User: My target is catenin alpha 3 from birds (Neognathae): QTFTVEKLLEPLIIQVTTLVNCPQNPSSKKKGRSKRARVLLASVEEATWNLLDKGEKIAKEAIVFKEELHAALADVQKESQALKVSAEAFTSDPCYLPKRQAVVQAARSLLTAVTRLLVLADMVDVAYLLEHLTVVSRI
My starting binder is a nanobody: QVQLVESGGGLVQPGGSLRLSCAASRSISGALLLGWYRQAPGKERESVASHYGGRYIYYADSVKGRFTISRDNAKNTVYLQMNSLKPEDTAVYYCTTIDFEDLERSWGQGTQVTVSS

Predicted structure:
């Protein structure tokens, strides 16, 4: 569980980072940059959905930190939507600096929310391991 | 913007060890990602080991249990300890960072690791 959730973080970081730096790719025409940005946004949305799906399953079965997990999931969903809104405005002109700055801030907020979710998921896994070791040692 | 300088590569026999170092030109304590990638001839560059947000560590399945990433924030240096090296570990190893403030990625120039009899 923990190592699977951590594997989802790297692709998300790379995809989000690639999205926000799309205007720094010197070879693309404006139309090509917009198409690439839309593809990258779709990839970020898919990676975020995978994290949310996994997090929901963990929260459903969690004995401890259940309310905190649901709050973290809600924050990830909120920030994912904010990033989508900012990124869609950005894809019309990826070189427009104020829209890029908005996307960068939304991306940082999403990554912060995801990190909190992963910390909570890791804490749930540790609690499960400690409980299982205690039961086994008494048998 | 961040200058990254790798060292410690070289030729080593199978089963041997190497320690790679990556010196950064500015503080690494707040980095979103600090990591090592590698690229073998004719292959795509792949993630080997990474520190995310100062808390999470990732290892590729092919190196798990053999490689250890670590960091010394006071020296602005990231390390990769590579043990039980195999010929398939032969590649150019790159240090990389992503800064949290601007989400900019920086790469080092790479250091060659060759594992052969």
């Amino acid at each position: 569980q923990t190592f699977t959730v951590e594997k989802l973080l790297e692709p998300l970081i790379i995809q989000v980072t690639t999205l926000v730096n799309c205007p720094q790719n010197p070879s693309s025409k404006k139309k090509g940059r917009s198409k690439r940005a839309r593809v990258l946004l779709a990839s970020v949305e898919e990676a975020t959905w995978n994290l949310l799906d996994k997090g929901e399953k963990i929260a459903k079965e969690a004995i401890v930190f259940k309310e905190e997990l649901h709050a973290a999931l809600a924050d990830v969903q909120k920030e994912s939507q904010a990033l989508k809104v900012s990124a869609e405005a950005f894809t019309s002109d990826p070189c427009y600096l104020p829209k890029r700055q908005a996307v960068v801030q939304a991306a940082r907020s999403l990554l912060t929310a995801v990190t909190r979710l992963l910390v909570l998921a890791d804490m749930v896994d540790v609690a499960y391991l400690l409980e299982h070791l205690t039961v086994v040692s008494r048998i | 913007q961040v200058q990254l300088v790798e060292s410690g590569g070289g030729l080593v026999q199978p089963g041997g060890s190497l320690r790679l170092s990556c010196a950064a030109s500015r503080s690494i304590s707040g980095a979103l990602l600090l990591g090592w990638y590698r690229q073998a001839p004719g292959k795509e560059r792949e993630s080997v080991a990474s520190h995310y947000g100062g808390r999470y560590i990732y290892y590729a399945d092919s190196v798990k249990g053999r490689f250890t990433i670590s960091r010394d924030n006071a020296k602005n240096t990231v390390y990769l300890q590579m043990n039980s090296l195999k010929p398939e570990d032969t590649a150019v190893y790159y240090c990389t960072t992503i800064d949290f403030e601007d989400l900019e990625r920086s790469w080092g120039q790479g250091t060659q690791v060759t594992v052969s009899s």
How does it sit?

Advisor: All structures and binding changes here are computed predictions; none is measured. Numbering runs sequentially along each chain.

The nanobody lies against a mostly helical surface. Its Y37, S47 and Y52 hydrogen-bond to target E10, its L32 and Y52 rest on target I13, and its I98 meets target T17. Further along CDR3, F100 lies against target R108, L103 nestles among target V20, A107, R108 and L111, and E104 forms a salt bridge with target R100.

User: Would ordering Y52->D with I98->V give me a better binder?

Advisor: No, a worse one is predicted. In CDR2, Y52 covers target L9, E10 and I13, while I98 in CDR3 touches target T17. The variant has no reliable pose. Aspartate beside target E10 may be repelled, and valine offers less nonpolar surface, but their effects cannot be separated.

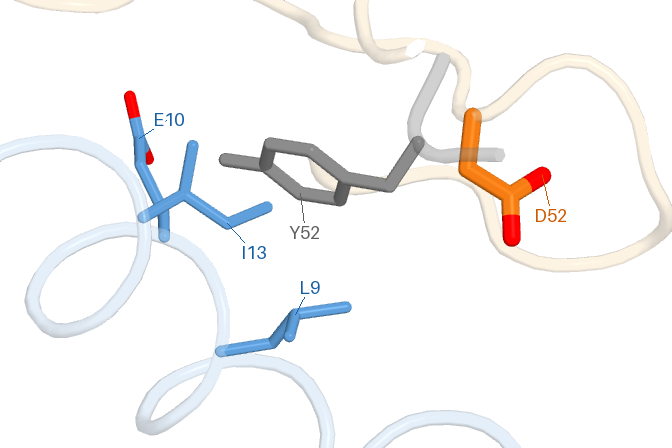
Binder Y52->D, overlaid on the earlier pose near target L9, E10 and I13, with the old side chain gray, the new one orange and target residues blue. Each close-up shows one of several predicted models, with close polar atoms joined by dashes; the discussion ignores those that don't recur across predictions.

User: Is D102->G an improvement or a regression?

Advisor: Neither; it is predicted to perform on par. This CDR3 aspartate only grazes target R100, and glycine only grazes target V104, so there seems little to lose. The starting design stays.

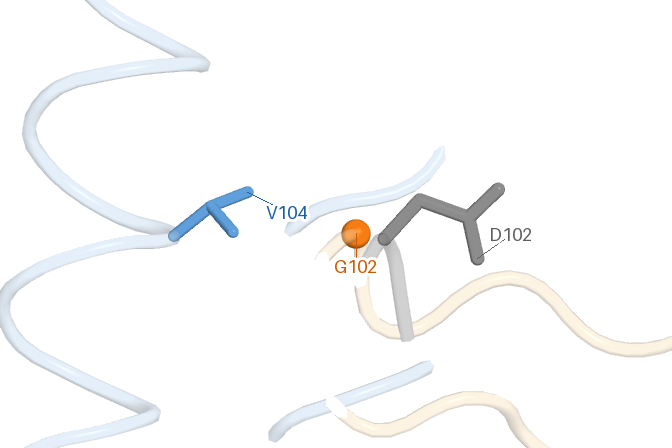
Binder D102->G near target V104.

User: Which way does affinity move with Y58->F and E104->Y?

Advisor: Upward, in the prediction. In CDR2, Y58 touches target E10, whereas phenylalanine spreads across target E6, L9, E10 and I13. In CDR3, position 104 gives up its hydrogen bond to target Q24 and salt bridge to target R100, leaving only light contact. Binder Y52 also trades its hydrogen bond to target E10 for one to T115. Broader packing may help, though neither mutation is tested alone. Both enter the best design so far.

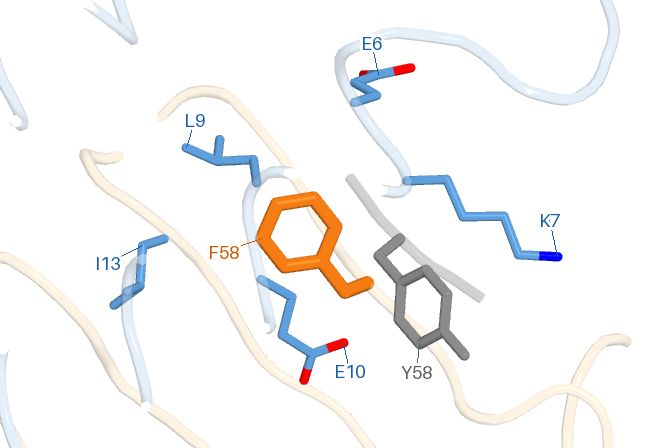
Binder Y58->F near target E6, K7, L9, E10 and I13.

User: Would Y56->F with L103->S count as affinity maturation?

Advisor: No, predicted affinity erodes sharply. Y56 in CDR2 rests on target L118 and hydrogen-bonds to D122, while L103 in CDR3 fits against target V20, V104, A107 and R108. No dependable pose emerges for the variant. Phenylalanine lacks the bonding hydroxyl, and serine is small and polar for such a greasy patch, so either could be responsible.

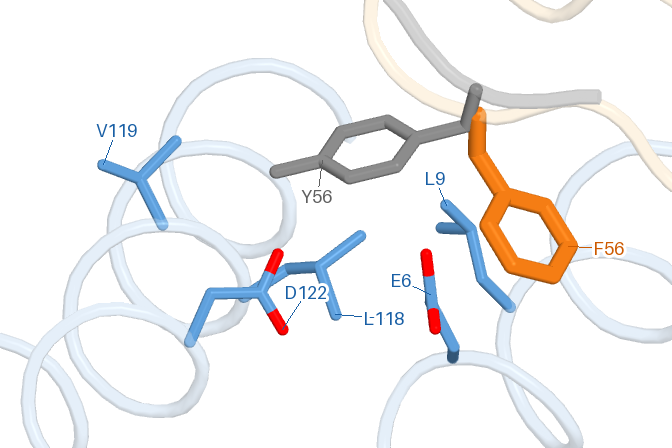
Binder Y56->F, overlaid on the earlier pose near target E6, L9, L118, V119 and D122.

User: Is D102->G with Y104->N expected to keep, gain or lose binding?

Advisor: It is likely to keep it. The backbone hydrogen bond from binder D102 to target R100 disappears, while asparagine at 104 bonds to that arginine, which tyrosine only brushes. The changes may offset each other or simply matter little. Neither is kept.

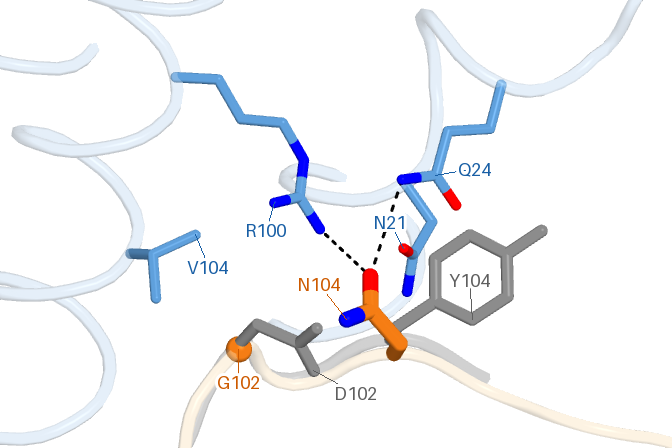
Binder Y104->N and D102->G near target N21, Q24, R100 and V104.

User: Would F100->Y give me a better binder than I have now?

Advisor: No, an equivalent one is predicted. Either ring at this CDR3 position lies against target R108, although the tyrosine variant lacks the backbone hydrogen bond to it. The added hydroxyl brings no apparent benefit, and F100 stays.

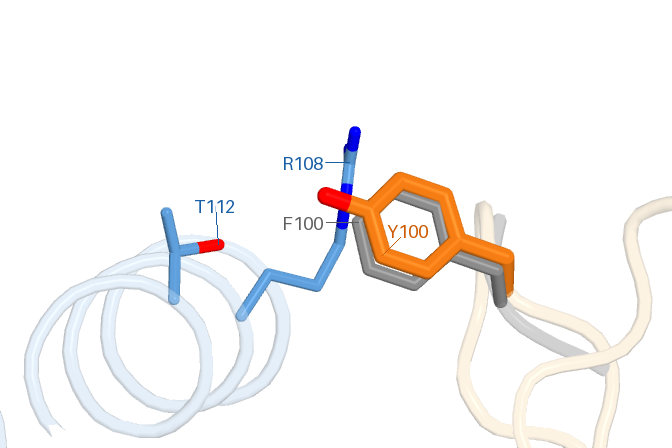
Binder F100->Y near target R108 and T112.

User: Is F58->N with F100->W an improvement or a regression?

Advisor: A predicted improvement. Asparagine exchanges the broad packing of F58 for a hydrogen bond to target E10, and binder S50 gains one too. Tryptophan keeps the backbone bond and packing with target R108 and also reaches L111. Donors suit a carboxylate, and a larger ring can cover arginine and leucine together, but the credit cannot be divided. Both mutations carry forward.

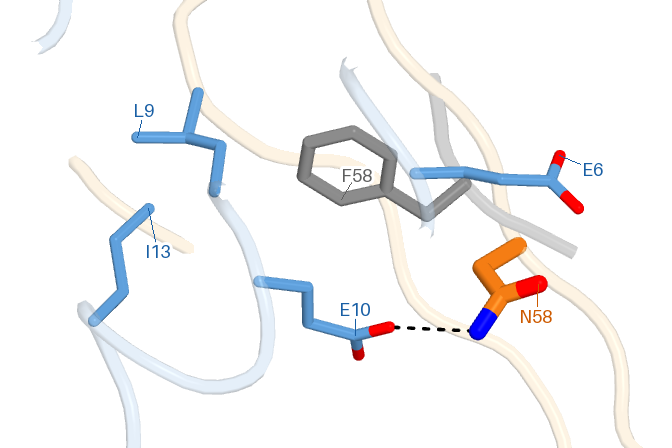
Binder F58->N near target E6, L9, E10 and I13.

User: Where does affinity go with I98->L?

Advisor: Steeply downward, in the model. Both side chains sit against target T17, so the contacts do not explain the drop. Isoleucine branches closer to the backbone, which may matter for the fit or for the shape of CDR3.

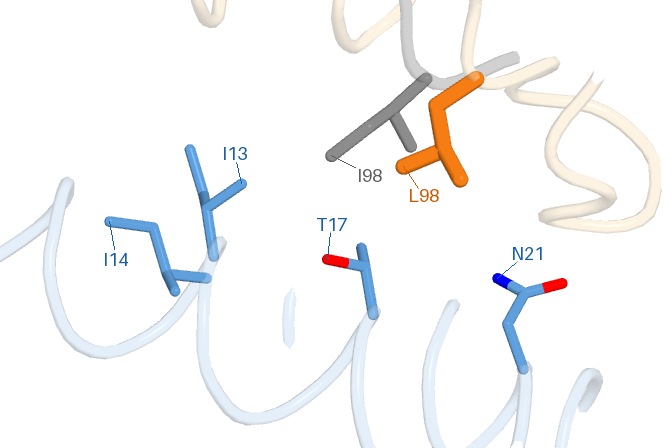
Binder I98->L near target I13, I14, T17 and N21.

User: Would L32->F mature affinity?

Advisor: No, predicted affinity falls heavily. Leucine at this CDR1 position touches target I13, and phenylalanine reaches L111 as well. However, binder S50 loses its bond to target E10, and binder L103 loses touch with target T17. The bulkier ring may nudge its neighbors out of place.

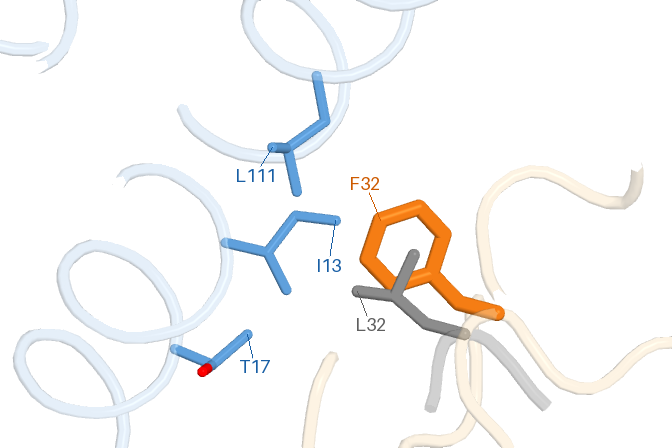
Binder L32->F near target I13, T17 and L111.

User: Should L103->K keep, gain or lose binding?

Advisor: It is likely to lose a great deal. Binder L103 lies against target T17, V20, V104 and R108, with a backbone bond to N21. With lysine, the pose becomes uncertain. A positive charge probably sits badly among valines and beside an arginine, and the earlier serine variant also fits a need for a nonpolar residue here.

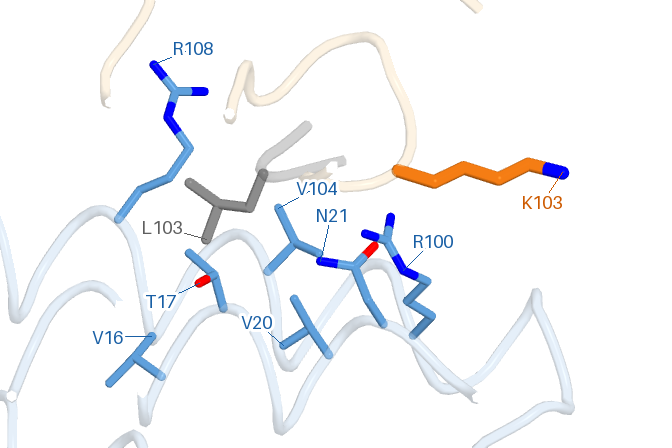
Binder L103->K, overlaid on the earlier pose near target V16, T17, V20, N21, R100, V104 and R108.

User: Would ordering R105->W get me a better binder?

Advisor: Yes, a better one is predicted. The CDR3 arginine hardly reaches target I14 and N21. Tryptophan settles on target I14 and T17 and adds a backbone hydrogen bond to N21, while binder Y104 now leans on target R100. The broad ring probably covers nonpolar surface that arginine leaves exposed. This becomes the best design so far.

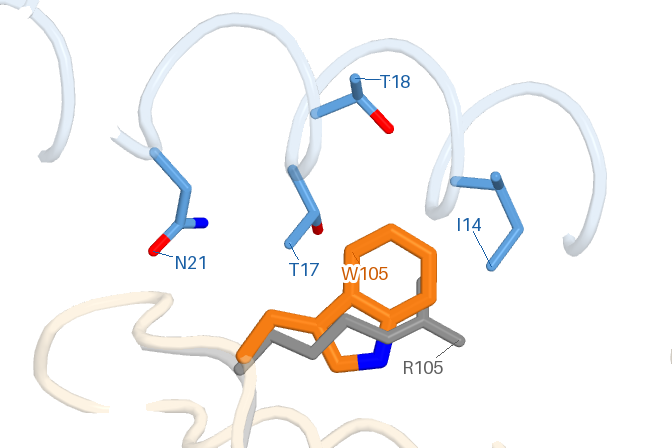
Binder R105->W near target I14, T17, T18 and N21.

User: With W105 present, is L32->F an improvement or a regression?

Advisor: A large predicted regression. Phenylalanine again adds target L111 to leucine's contact with I13. Binder L103 also gains target L111, while binder Y104 loses its packing on target R100. The contacts give no clear cause, but the same result in both backgrounds suggests the ring fits poorly.

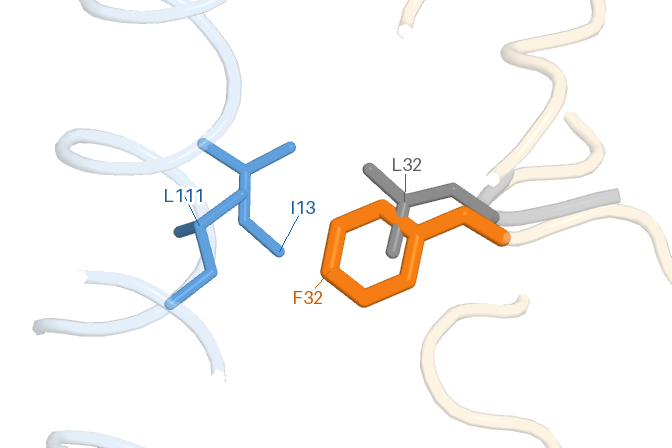
Binder L32->F near target I13 and L111.

User: Which direction does affinity take with W100->D?

Advisor: Downward, by prediction. Aspartate retains the backbone bond to target R108 but loses tryptophan's packing on R108 and L111, and binder W105 loses its bond to target N21. A new salt bridge from binder R55 to target D122 does not make up the difference. Covering target R108 seems more useful than offering it an opposite charge.

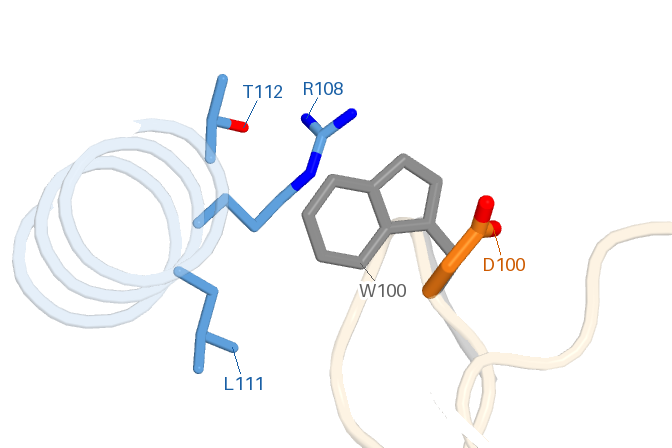
Binder W100->D near target R108, L111 and T112.

User: Are L32->E and Y52->Q together affinity-maturing?

Advisor: No, predicted affinity erodes badly. Glutamate still touches target I13. Glutamine keeps tyrosine's bond to the target E6 backbone and adds one to E10, but loses target L9. The pose shifts, and binder W105 loses its bond to target N21. A charge against isoleucine or the missing ring could each be costly.

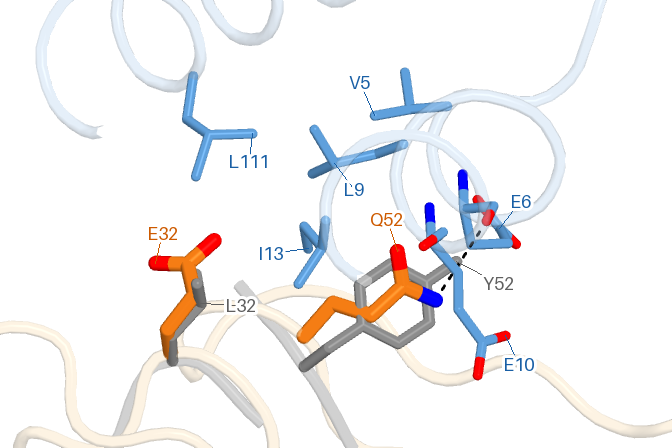
Binder Y52->Q and L32->E near target V5, E6, L9, E10, I13 and L111.

User: Is L32->I with E101->L expected to keep, gain or lose binding?

Advisor: It is likely to lose binding. Isoleucine still meets target I13, but leucine at 101 in CDR3 only skims target V104 and R108, without glutamate's backbone bond to R108. Binder Y56 lets go of target V5, and binder W105 loses its bond to target N21. Either mutation might disturb the loops, and neither is kept.

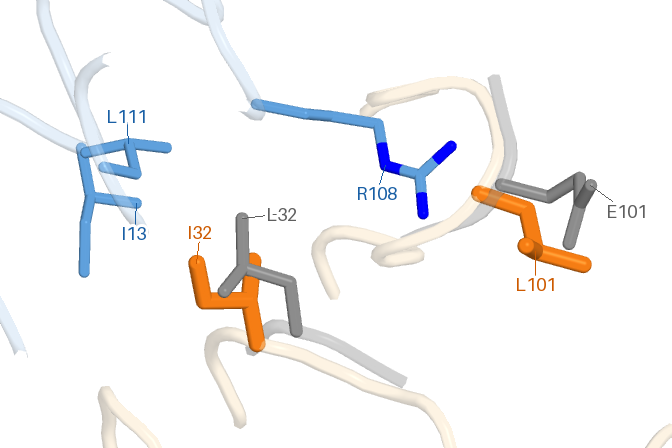
Binder L32->I and E101->L near target I13, R108 and L111.

User: Which design is best overall?

Advisor: The one carrying Y58->N, F100->W, E104->Y and R105->W. It is predicted to bind far better than the start, with a confidently modelled interface.
Its sequence is: QVQLVESGGGLVQPGGSLRLSCAASRSISGALLLGWYRQAPGKERESVASHYGGRYINYADSVKGRFTISRDNAKNTVYLQMNSLKPEDTAVYYCTTIDWEDLYWSWGQGTQVTVSS

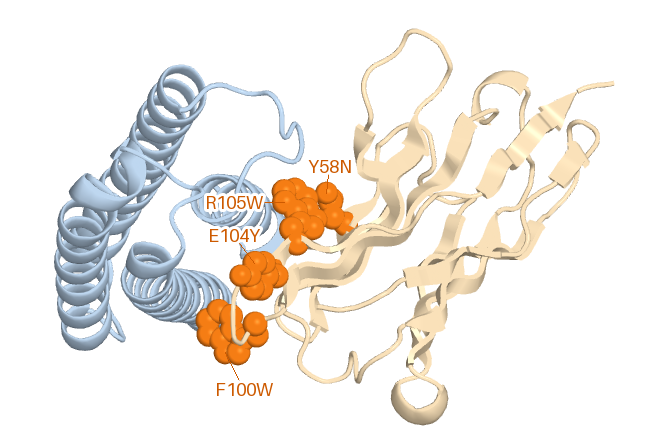
The final complex, with the target pale blue, the binder pale orange and side chains that differ from the start as orange spheres.

User: What does this target want from a binder?

Advisor: The predictions favor nonpolar coverage of its helices, supported by hydrogen bonds. In CDR3, that means tryptophan at 105 over target I14 and T17, an aromatic at 100 over target R108, leucine at 103 against target V20 and V104, and isoleucine at 98 against target T17. Backbone bonds to target N21 and R108 accompany this packing.

Around target I13, they favor binder L32 and Y52, with donors such as binder S50 and N58 facing target E10, although the evidence for 52 and 58 comes from paired mutations. Binder positions 102 and 104 appear more tolerant.

They argue against a charge at binder 100 or 103, phenylalanine at 32, and even the modest switch to leucine at 98.